The target was the bacterial probable chemoreceptor glutamine deamidase CheD.

Target sequence: MAQLICGVGDIVISNRPEDSIKTFALGSCVAVIFYAPELKIAGMAHVALPDSTVNVRKAEQKPGYFADTAISHLIRKLKGMGIKKNGQIWIKLAGGANMLDRNGQFSIGKRNVLAIRKHLWRFKLGAIAEDVGFNYSRTVSVCVNNGKIVITSPGRSPKVL

Starting minibinder sequence: ELSIEELLKKYGNYEEAYLAMYYYFAEKGDLEAFRELFEKAIEKEDDPEKKAFMKQFLKEFLD

Backbone model:
């Protein structure tokens, strides 16, 4: 039984039913979660920043850091594992909180969510559920066996997404 | 607009704060200003583990 950790900028994919994929304390970062129920493949990208043009070298090294490169990379990996049609997967989002400024001067969380939606749309995909925004952190896990996503936050009841 | 010192004091935990500030300066085309502010914050940091992380962050994103 393995709990795979998806750290900032990581992309983690598993087809082992005993695995779970977990990321911790998302603030403005967004977990992009893919699941293919027929093949029992789960994937997670921990996206930190909206646009790779600010650092092309970092995007090449770790494409999960940026919304644009994270989405394209995750989709390519899933296709390499046997996903042939968009209807074989669902996508859910969690995170994108606005924890760093009250006046929205940085708005990185909102910008990450918008960028992720934009790049999913370019692949003719969209999230079927989201738990994004607000002002609290989120810890997120997905079970590979059944795609169950659990979100926990300090002072809040656990939520299944 | 928050300074990097204010972000580091307020949010304490830390990679997301560093990334937010980094992105703010990167979009403005002024990573030299980010480096100068972040290096000053590194010098003031007393926690050796946090200080080491800050140095590695600077190296990974600017060097």
């Amino acid at each position: 039984m393995a709990q795979l950790i998806c750290g900032v900028g990581d992309i983690v994919i598993s087809n082992r039913p005993e695995d779970s994929i977990k990321t911790f304390a998302l603030g403005s970062c967004v977990a992009v979660i893919f699941y293919a129920p027929e093949l029992k493949i789960a994937g997670m990208a921990h996206v930190a920043l909206p646009d790779s043009t600010v650092n092309v070298r970092k995007a090449e090294q770790k494409p999960g850091y940026f919304a644009d490169t994270a989405i394209s990379h995750l989709i390519r990996k899933l296709k390499g594992m046997g996903i042939k049609k968009n209807g074989q997967i669902w996508i859910k989002l969690a995170g994108g909180a606005n924890m760093l400024d009250r006046n929205g001067q940085f708005s990185i969380g909102k910008r990450n969510v918008l960028a992720i939606r934009k790049h999913l749309w370019r692949f003719k995909l969209g999230a079927i559920a989201e738990d994004v925004g607000f002002n609290y952190s989120r810890t997120v896990s997905v079970c590979v066996n059944n795609g169950k996503i659990v979100i926990t936050s300090p002072g809040r009841s656990p939520k299944v997404l | 607009e928050l300074s990097i010192e204010e972000l580091l004091k307020k949010y304490g935990n830390y990679e997301e704060a560093y990334l937010a500030m980094y992105y703010y300066f990167a979009e403005k085309g002024d990573l030299e200003a980010f480096r100068e502010l972040f290096e000053k914050a590194i010098e003031k940091e007393d926690d050796p583990e946090k200080k080491a992380f800050m140095k590695q962050f600077l190296k990974e994103f600017l060097d």

Every structure and every effect on binding described here was computed, not measured.

The first trial made the mutation E16L in the binder's first helix, and it ranked far worse than the starting design. E16 had hydrogen-bonded to the backbone of G27 and S28 in a target loop. With leucine there, the binder could not be placed reliably. A carboxylate can accept hydrogen bonds from backbone amides and a hydrocarbon cannot, so the mutation probably removed a polar anchor. The starting design remained the baseline, the best design so far, on which each new trial was built.

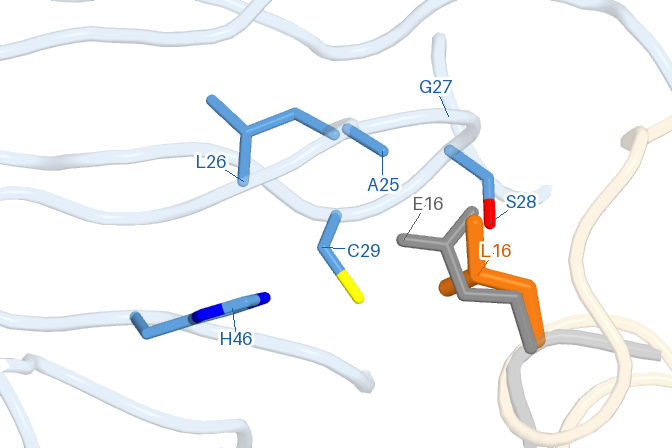
E16L laid onto the earlier pose, with the old side chain in gray, the new one in orange, and target residues including G27, S28 and C29 in blue. Dashes in these pictures mark polar contacts in a single prediction; some don't hold up in repeat predictions, and the text doesn't count them.

Trial 2 combined Y11Q/L19W/A20Y, and predicted binding was far weaker. In the baseline, Y11 had rested against the target's M99 and L100, L19 had met its L49 and Y65, and A20 had grazed its F106 and I108. The variant gave no trustworthy pose. Two large rings may have overcrowded this face of the first helix, but no single mutation could be blamed.

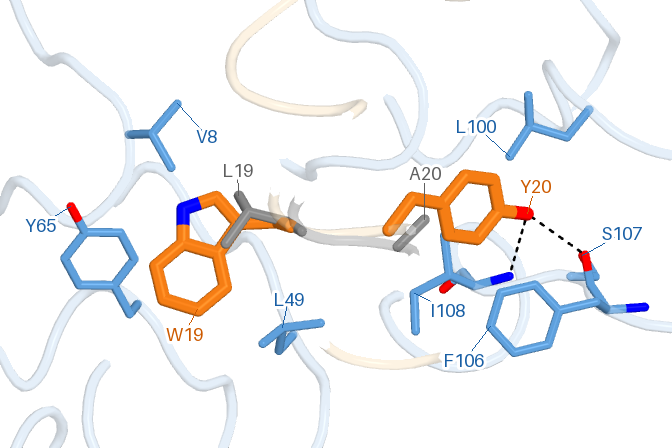
L19W and A20Y near target residues L49, Y65, F106 and I108.

Trial 3, F61W in the third helix, ranked far better. The phenylalanine had lain against the target's K58 and Y65, with a backbone hydrogen bond to N55. Tryptophan kept all of that and spread onto target residues L49, N55 and F66, so its larger ring probably filled a patch that phenylalanine had only partly covered. Elsewhere, the binder's K10 and Y23 gained hydrogen bonds to the target backbone at M99 and D51, while Y11 lost its bond to L100. This became the baseline.

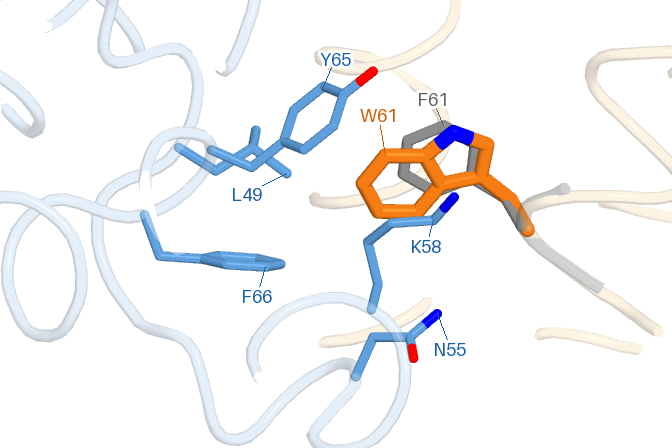
F61W among target residues L49, N55, K58, Y65 and F66.

In trial 4, K10L/A20L/W61E was predicted to weaken binding greatly, and no dependable pose emerged. Glutamate put a charge where W61 had covered the target's L49, Y65 and F66, a plausible cause. But K10L also removed the side chain bonded to the backbone of target M99, and A20L added bulk beside target F106 and I108, so the damage may have been shared.

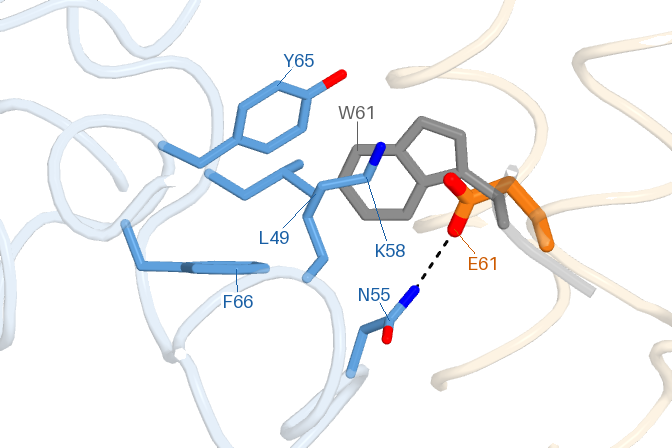
W61E with target residues L49, K58, Y65 and F66.

Trial 5, E60D, left the ranking about the same. In the third helix, E60 had only brushed the target's K58, whereas D60 made a backbone hydrogen bond to the target's R57. The binder's K10 lost its bond to target M99. Shortening the acid seemed to trade one small contact for another, and the baseline stood.

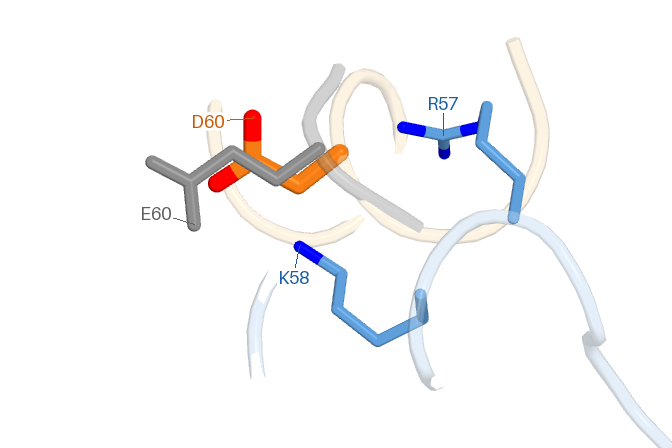
E60D beside target residues R57 and K58.

With K50N in trial 6, predicted binding was essentially unchanged. Neither lysine nor asparagine at this third-helix position held a lasting contact with CheD, which probably explained why removing the charge mattered so little. The bond from binder K10 to target M99 vanished again without evident cost, and the mutation was not kept.

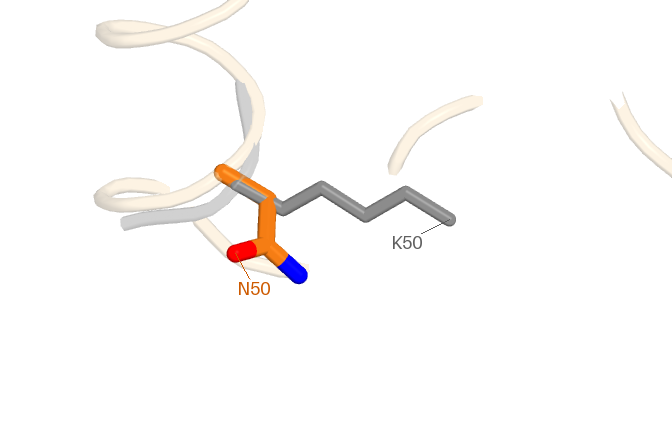
K50N, with no target residue close enough to be drawn.

Trial 7 made Y11F, which ranked level with the baseline and was set aside. Tyrosine had leaned on the target's M99, and phenylalanine touched both M99 and L100. The two side chains differ only by a hydroxyl, so that group appeared to contribute little here.

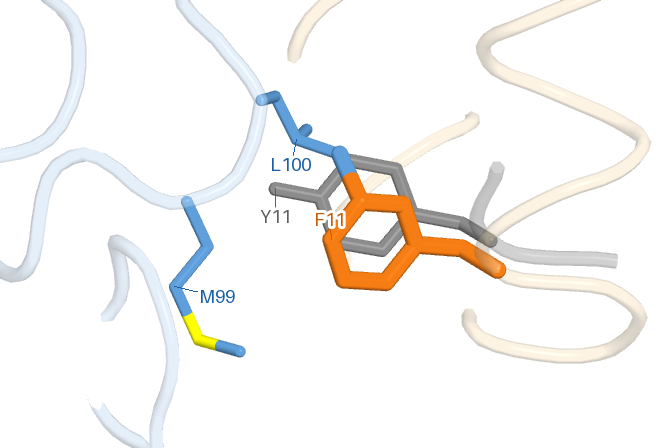
Y11F next to target residues M99 and L100.

Trial 8, L19A, made no appreciable difference to predicted binding. Alanine still reached the target's L49 and Y65, as leucine had. The binder's E15 settled against target Y65 and its Y22 bonded to the backbone of target V54, while K10 and Y11 let go of target M99. Leucine's full bulk was apparently dispensable, perhaps because its neighbors compensated. The baseline kept L19.

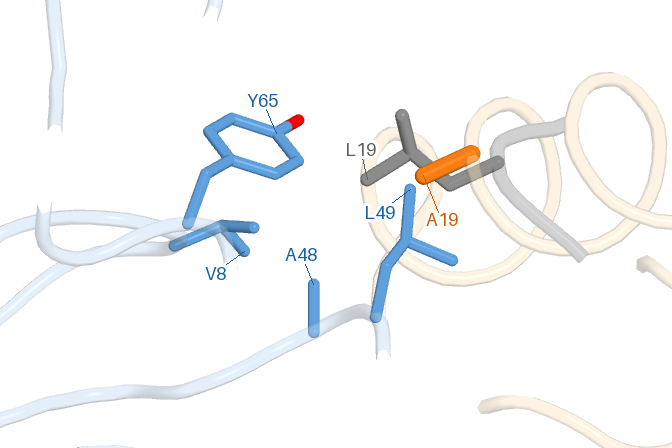
L19A facing target residues V8, A48, L49 and Y65.

Trial 9 brought L2F/L7F/L19R, and the ranking hardly moved. Near the binder's N-terminus, F2 added the target's Q105 to an existing contact with F106, while F7 kept F106 but lost L100. R19 only skimmed the target patch around L49 and Y65 where leucine had sat, and the binder's Y11, E16 and A17 picked up contacts with target L100. Gains may have offset losses, or each mutation may have mattered little. None was carried forward.

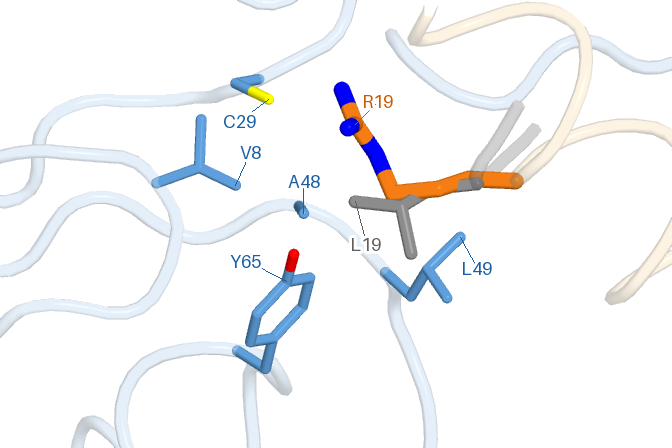
L19R with target residues V8, C29, A48, L49 and Y65.

In trial 10, E1S/I4T/E60D was predicted to strengthen binding, and it became the baseline. Binder positions 1 and 4 had no persistent target contact before or after. D60 made a backbone hydrogen bond to the target's K58, which E60 had merely grazed. The binder's K9 gained target F24, while its L2 and L7 left target F106, and L7 also left L100. Since E60D alone had been neutral, the N-terminal mutations or the combination probably mattered, though the contacts did not show how.

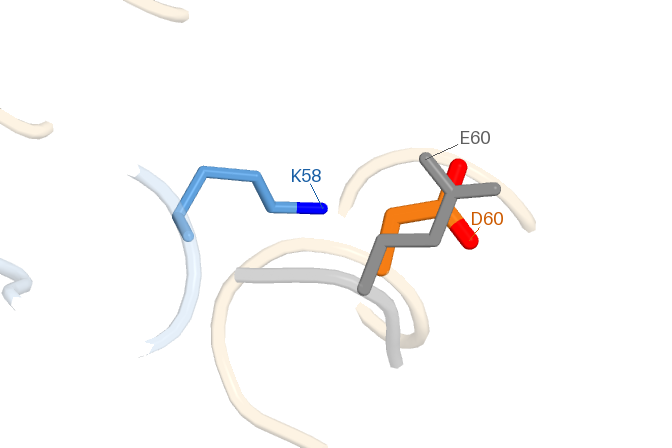
E60D beside target residue K58.

Trial 11, L19I/Y23S/D63P, ranked worse. The binder's Y23 had covered the target's L49, P50 and V54 and hydrogen-bonded to the backbone of D51. Serine retained only L49. I19 kept leucine's partners and added target A48, and P63, like the aspartate before it, scarcely reached target R57. Losing the tyrosine was the likeliest cause, since serine has a hydroxyl but neither the ring nor the reach, although that mutation was not tested alone.

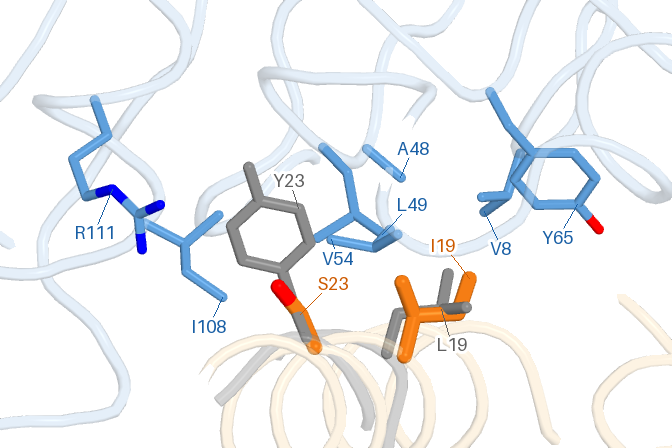
Y23S and L19I with target residues including A48, L49, V54 and Y65.

Predicted binding held steady in trial 12, with K55E. This reversed a charge on the third helix, but neither side chain engaged the target in a sustained way. The position seemed indifferent to the sign of its charge, and the baseline kept lysine.

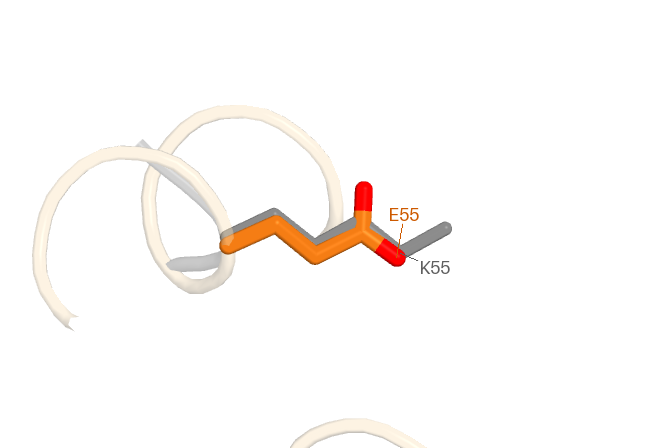
K55E, with no target residue near enough to appear.

Trial 13, Y14D, ranked better and became the baseline. Neither tyrosine nor aspartate at this first-helix position had a stable contact with CheD. The differences appeared elsewhere: the binder's T4 met target I5, and its E16 gained a hydrogen bond to target S28. The mutation may have helped seat E16 against the target loop, but no direct contact explained the improvement.

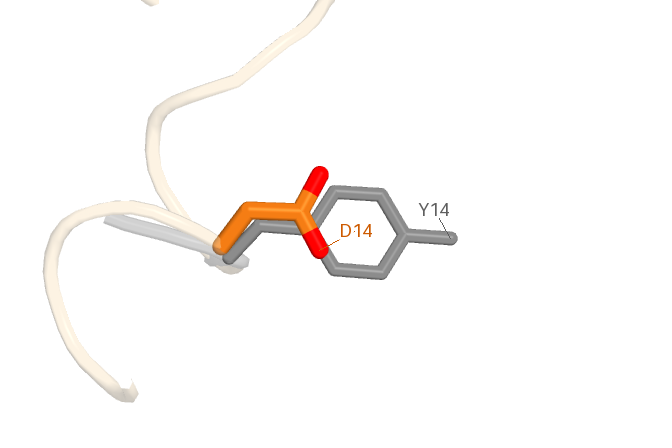
Y14D, with no target residue within drawing distance.

In trial 14, E5I gave weaker predicted binding. The binder's E5 had lain against the target's I5 and F24. Isoleucine held neither contact, and the pose shifted: binder L8 came away from target G7 and F24, and binder T4 moved from target I5 to F106. Hydrophobic partners might seem to invite a hydrophobic side chain, but glutamate can also pack through its methylene groups, and it apparently fitted this site better.

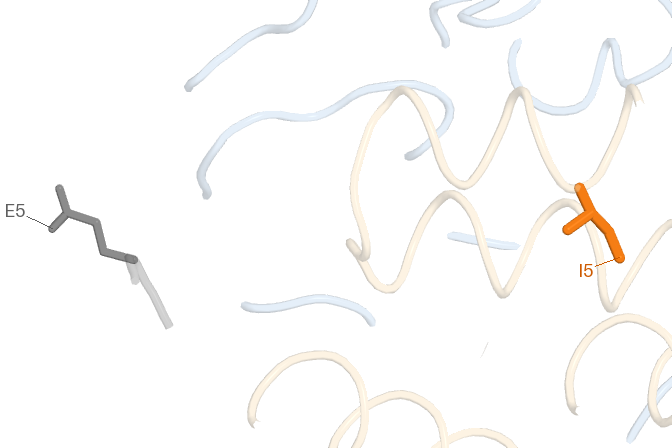
E5I, with the old binder laid onto the new pose and no target residue close enough to be drawn.

Trial 15 made L19M, which ranked worse. Methionine kept leucine's contacts with the target's L49 and Y65 and added V8 and A48. However, the binder's N13 lost target A25, and E16 lost its recently gained hydrogen bond to target S28. The extra packing may have come at the expense of the fit along that loop, so touching more residues was no guarantee of a better design.

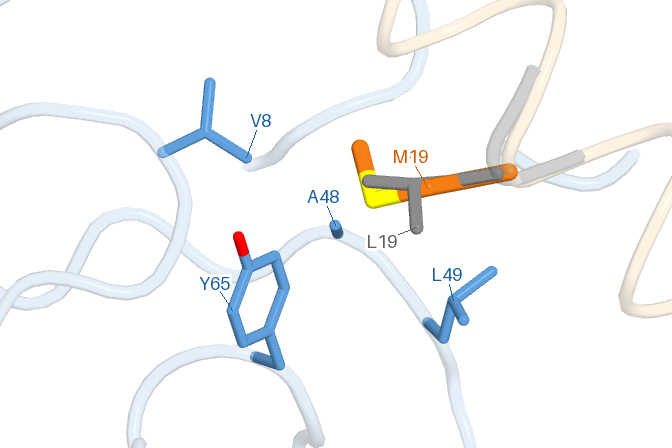
L19M among target residues V8, A48, L49 and Y65.

Trial 16, E5V/N13F/L19M, was predicted to weaken binding. V5 retained the target's I5 and F24, F13 extended from target A25 to G27, M99 and S137, and M19 again added target V8 and A48. Meanwhile, hydrogen bonds from binder E15 to target Y65 and from binder E16 to target S28 disappeared. Added nonpolar contact seemed a poor exchange for them. Because L19M had ranked worse alone, the effects of the other two mutations remained unclear.

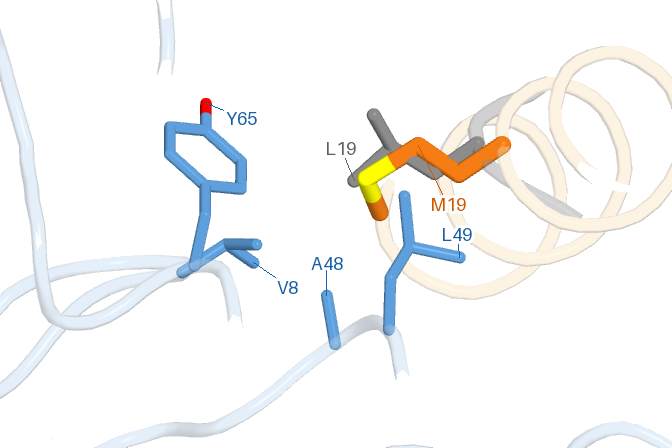
L19M in the triple variant, with target residues V8, A48, L49 and Y65.

With E5R in trial 17, the design ranked worse. Arginine still touched the target's I5 and F24, but binder T4 lost target I5, binder L8 lost target F24, and the extra bond from E16 to target S28 went too. Isoleucine and arginine had now each fallen short, as had the combination containing valine. That suggested that glutamate's charge or shape helped position this end of the helix, though no salt bridge accounted for it.

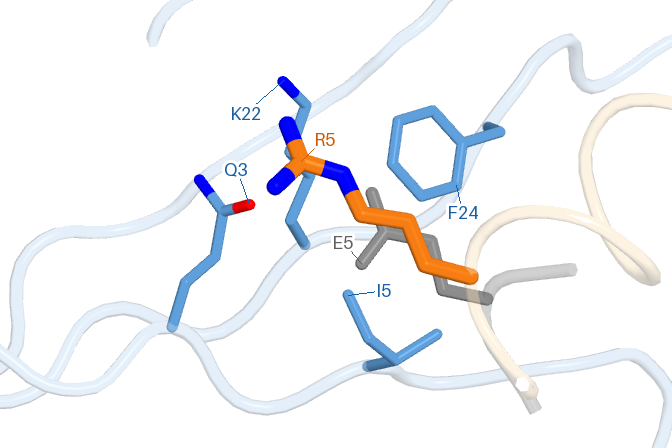
E5R near target residues Q3, I5, K22 and F24.

The best design overall was therefore the one from trial 13, carrying E1S/I4T/Y14D/E60D/F61W. It ranked far better than the start, and its interface was predicted with confidence.

Final minibinder sequence: SLSTEELLKKYGNDEEAYLAMYYYFAEKGDLEAFRELFEKAIEKEDDPEKKAFMKQFLKDWLD

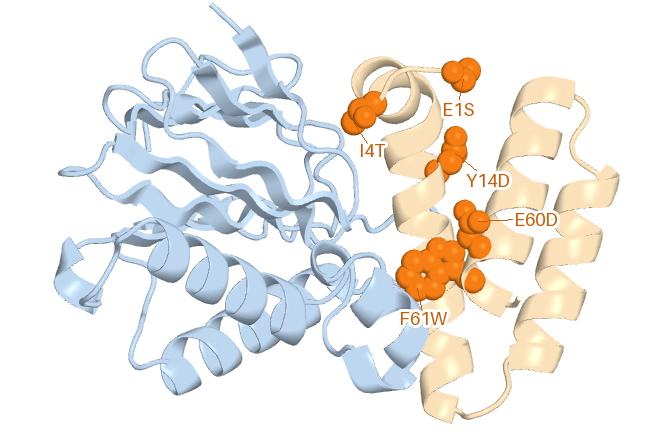
The whole final complex, with the target in pale blue, the binder in pale orange, and side chains that differ from the start as orange spheres.

So what did CheD want from a binder? The predictions favored a polar anchor alongside broad aromatic packing. Glutamate at binder position 16 supplied the anchor, bonding to the target backbone at G27, S28 and C29. Tryptophan at position 61, the clearest single gain, covered the target's L49, K58, Y65 and F66. Tyrosine at position 23 appeared to matter as well, spanning the target's L49, P50, V54 and I108 and bonding to the backbone of D51.

Around these, the predictions favored glutamate at binder position 5, against target I5 and F24, and aspartate over tyrosine at position 14, outside the interface. Leucine suited position 19, though alanine did as well in an earlier baseline. The binder's E15 and Y22 hydrogen-bonded to target Y65 and N55, its E27 formed a salt bridge with target R111, and its A20, M21, Y24 and F25 gathered around target F106, although none of these was tested alone.

The things to avoid, by these predictions, were leucine in place of the E16 anchor, isoleucine or arginine at position 5, and methionine at 19. Combined mutations also cautioned, less directly, against a charge at 61, a small side chain at 23, and bulky rings at 19 and 20. Extra hydrophobic contact was favored most where it extended an existing patch and left the hydrogen bonds of E15 and E16 intact.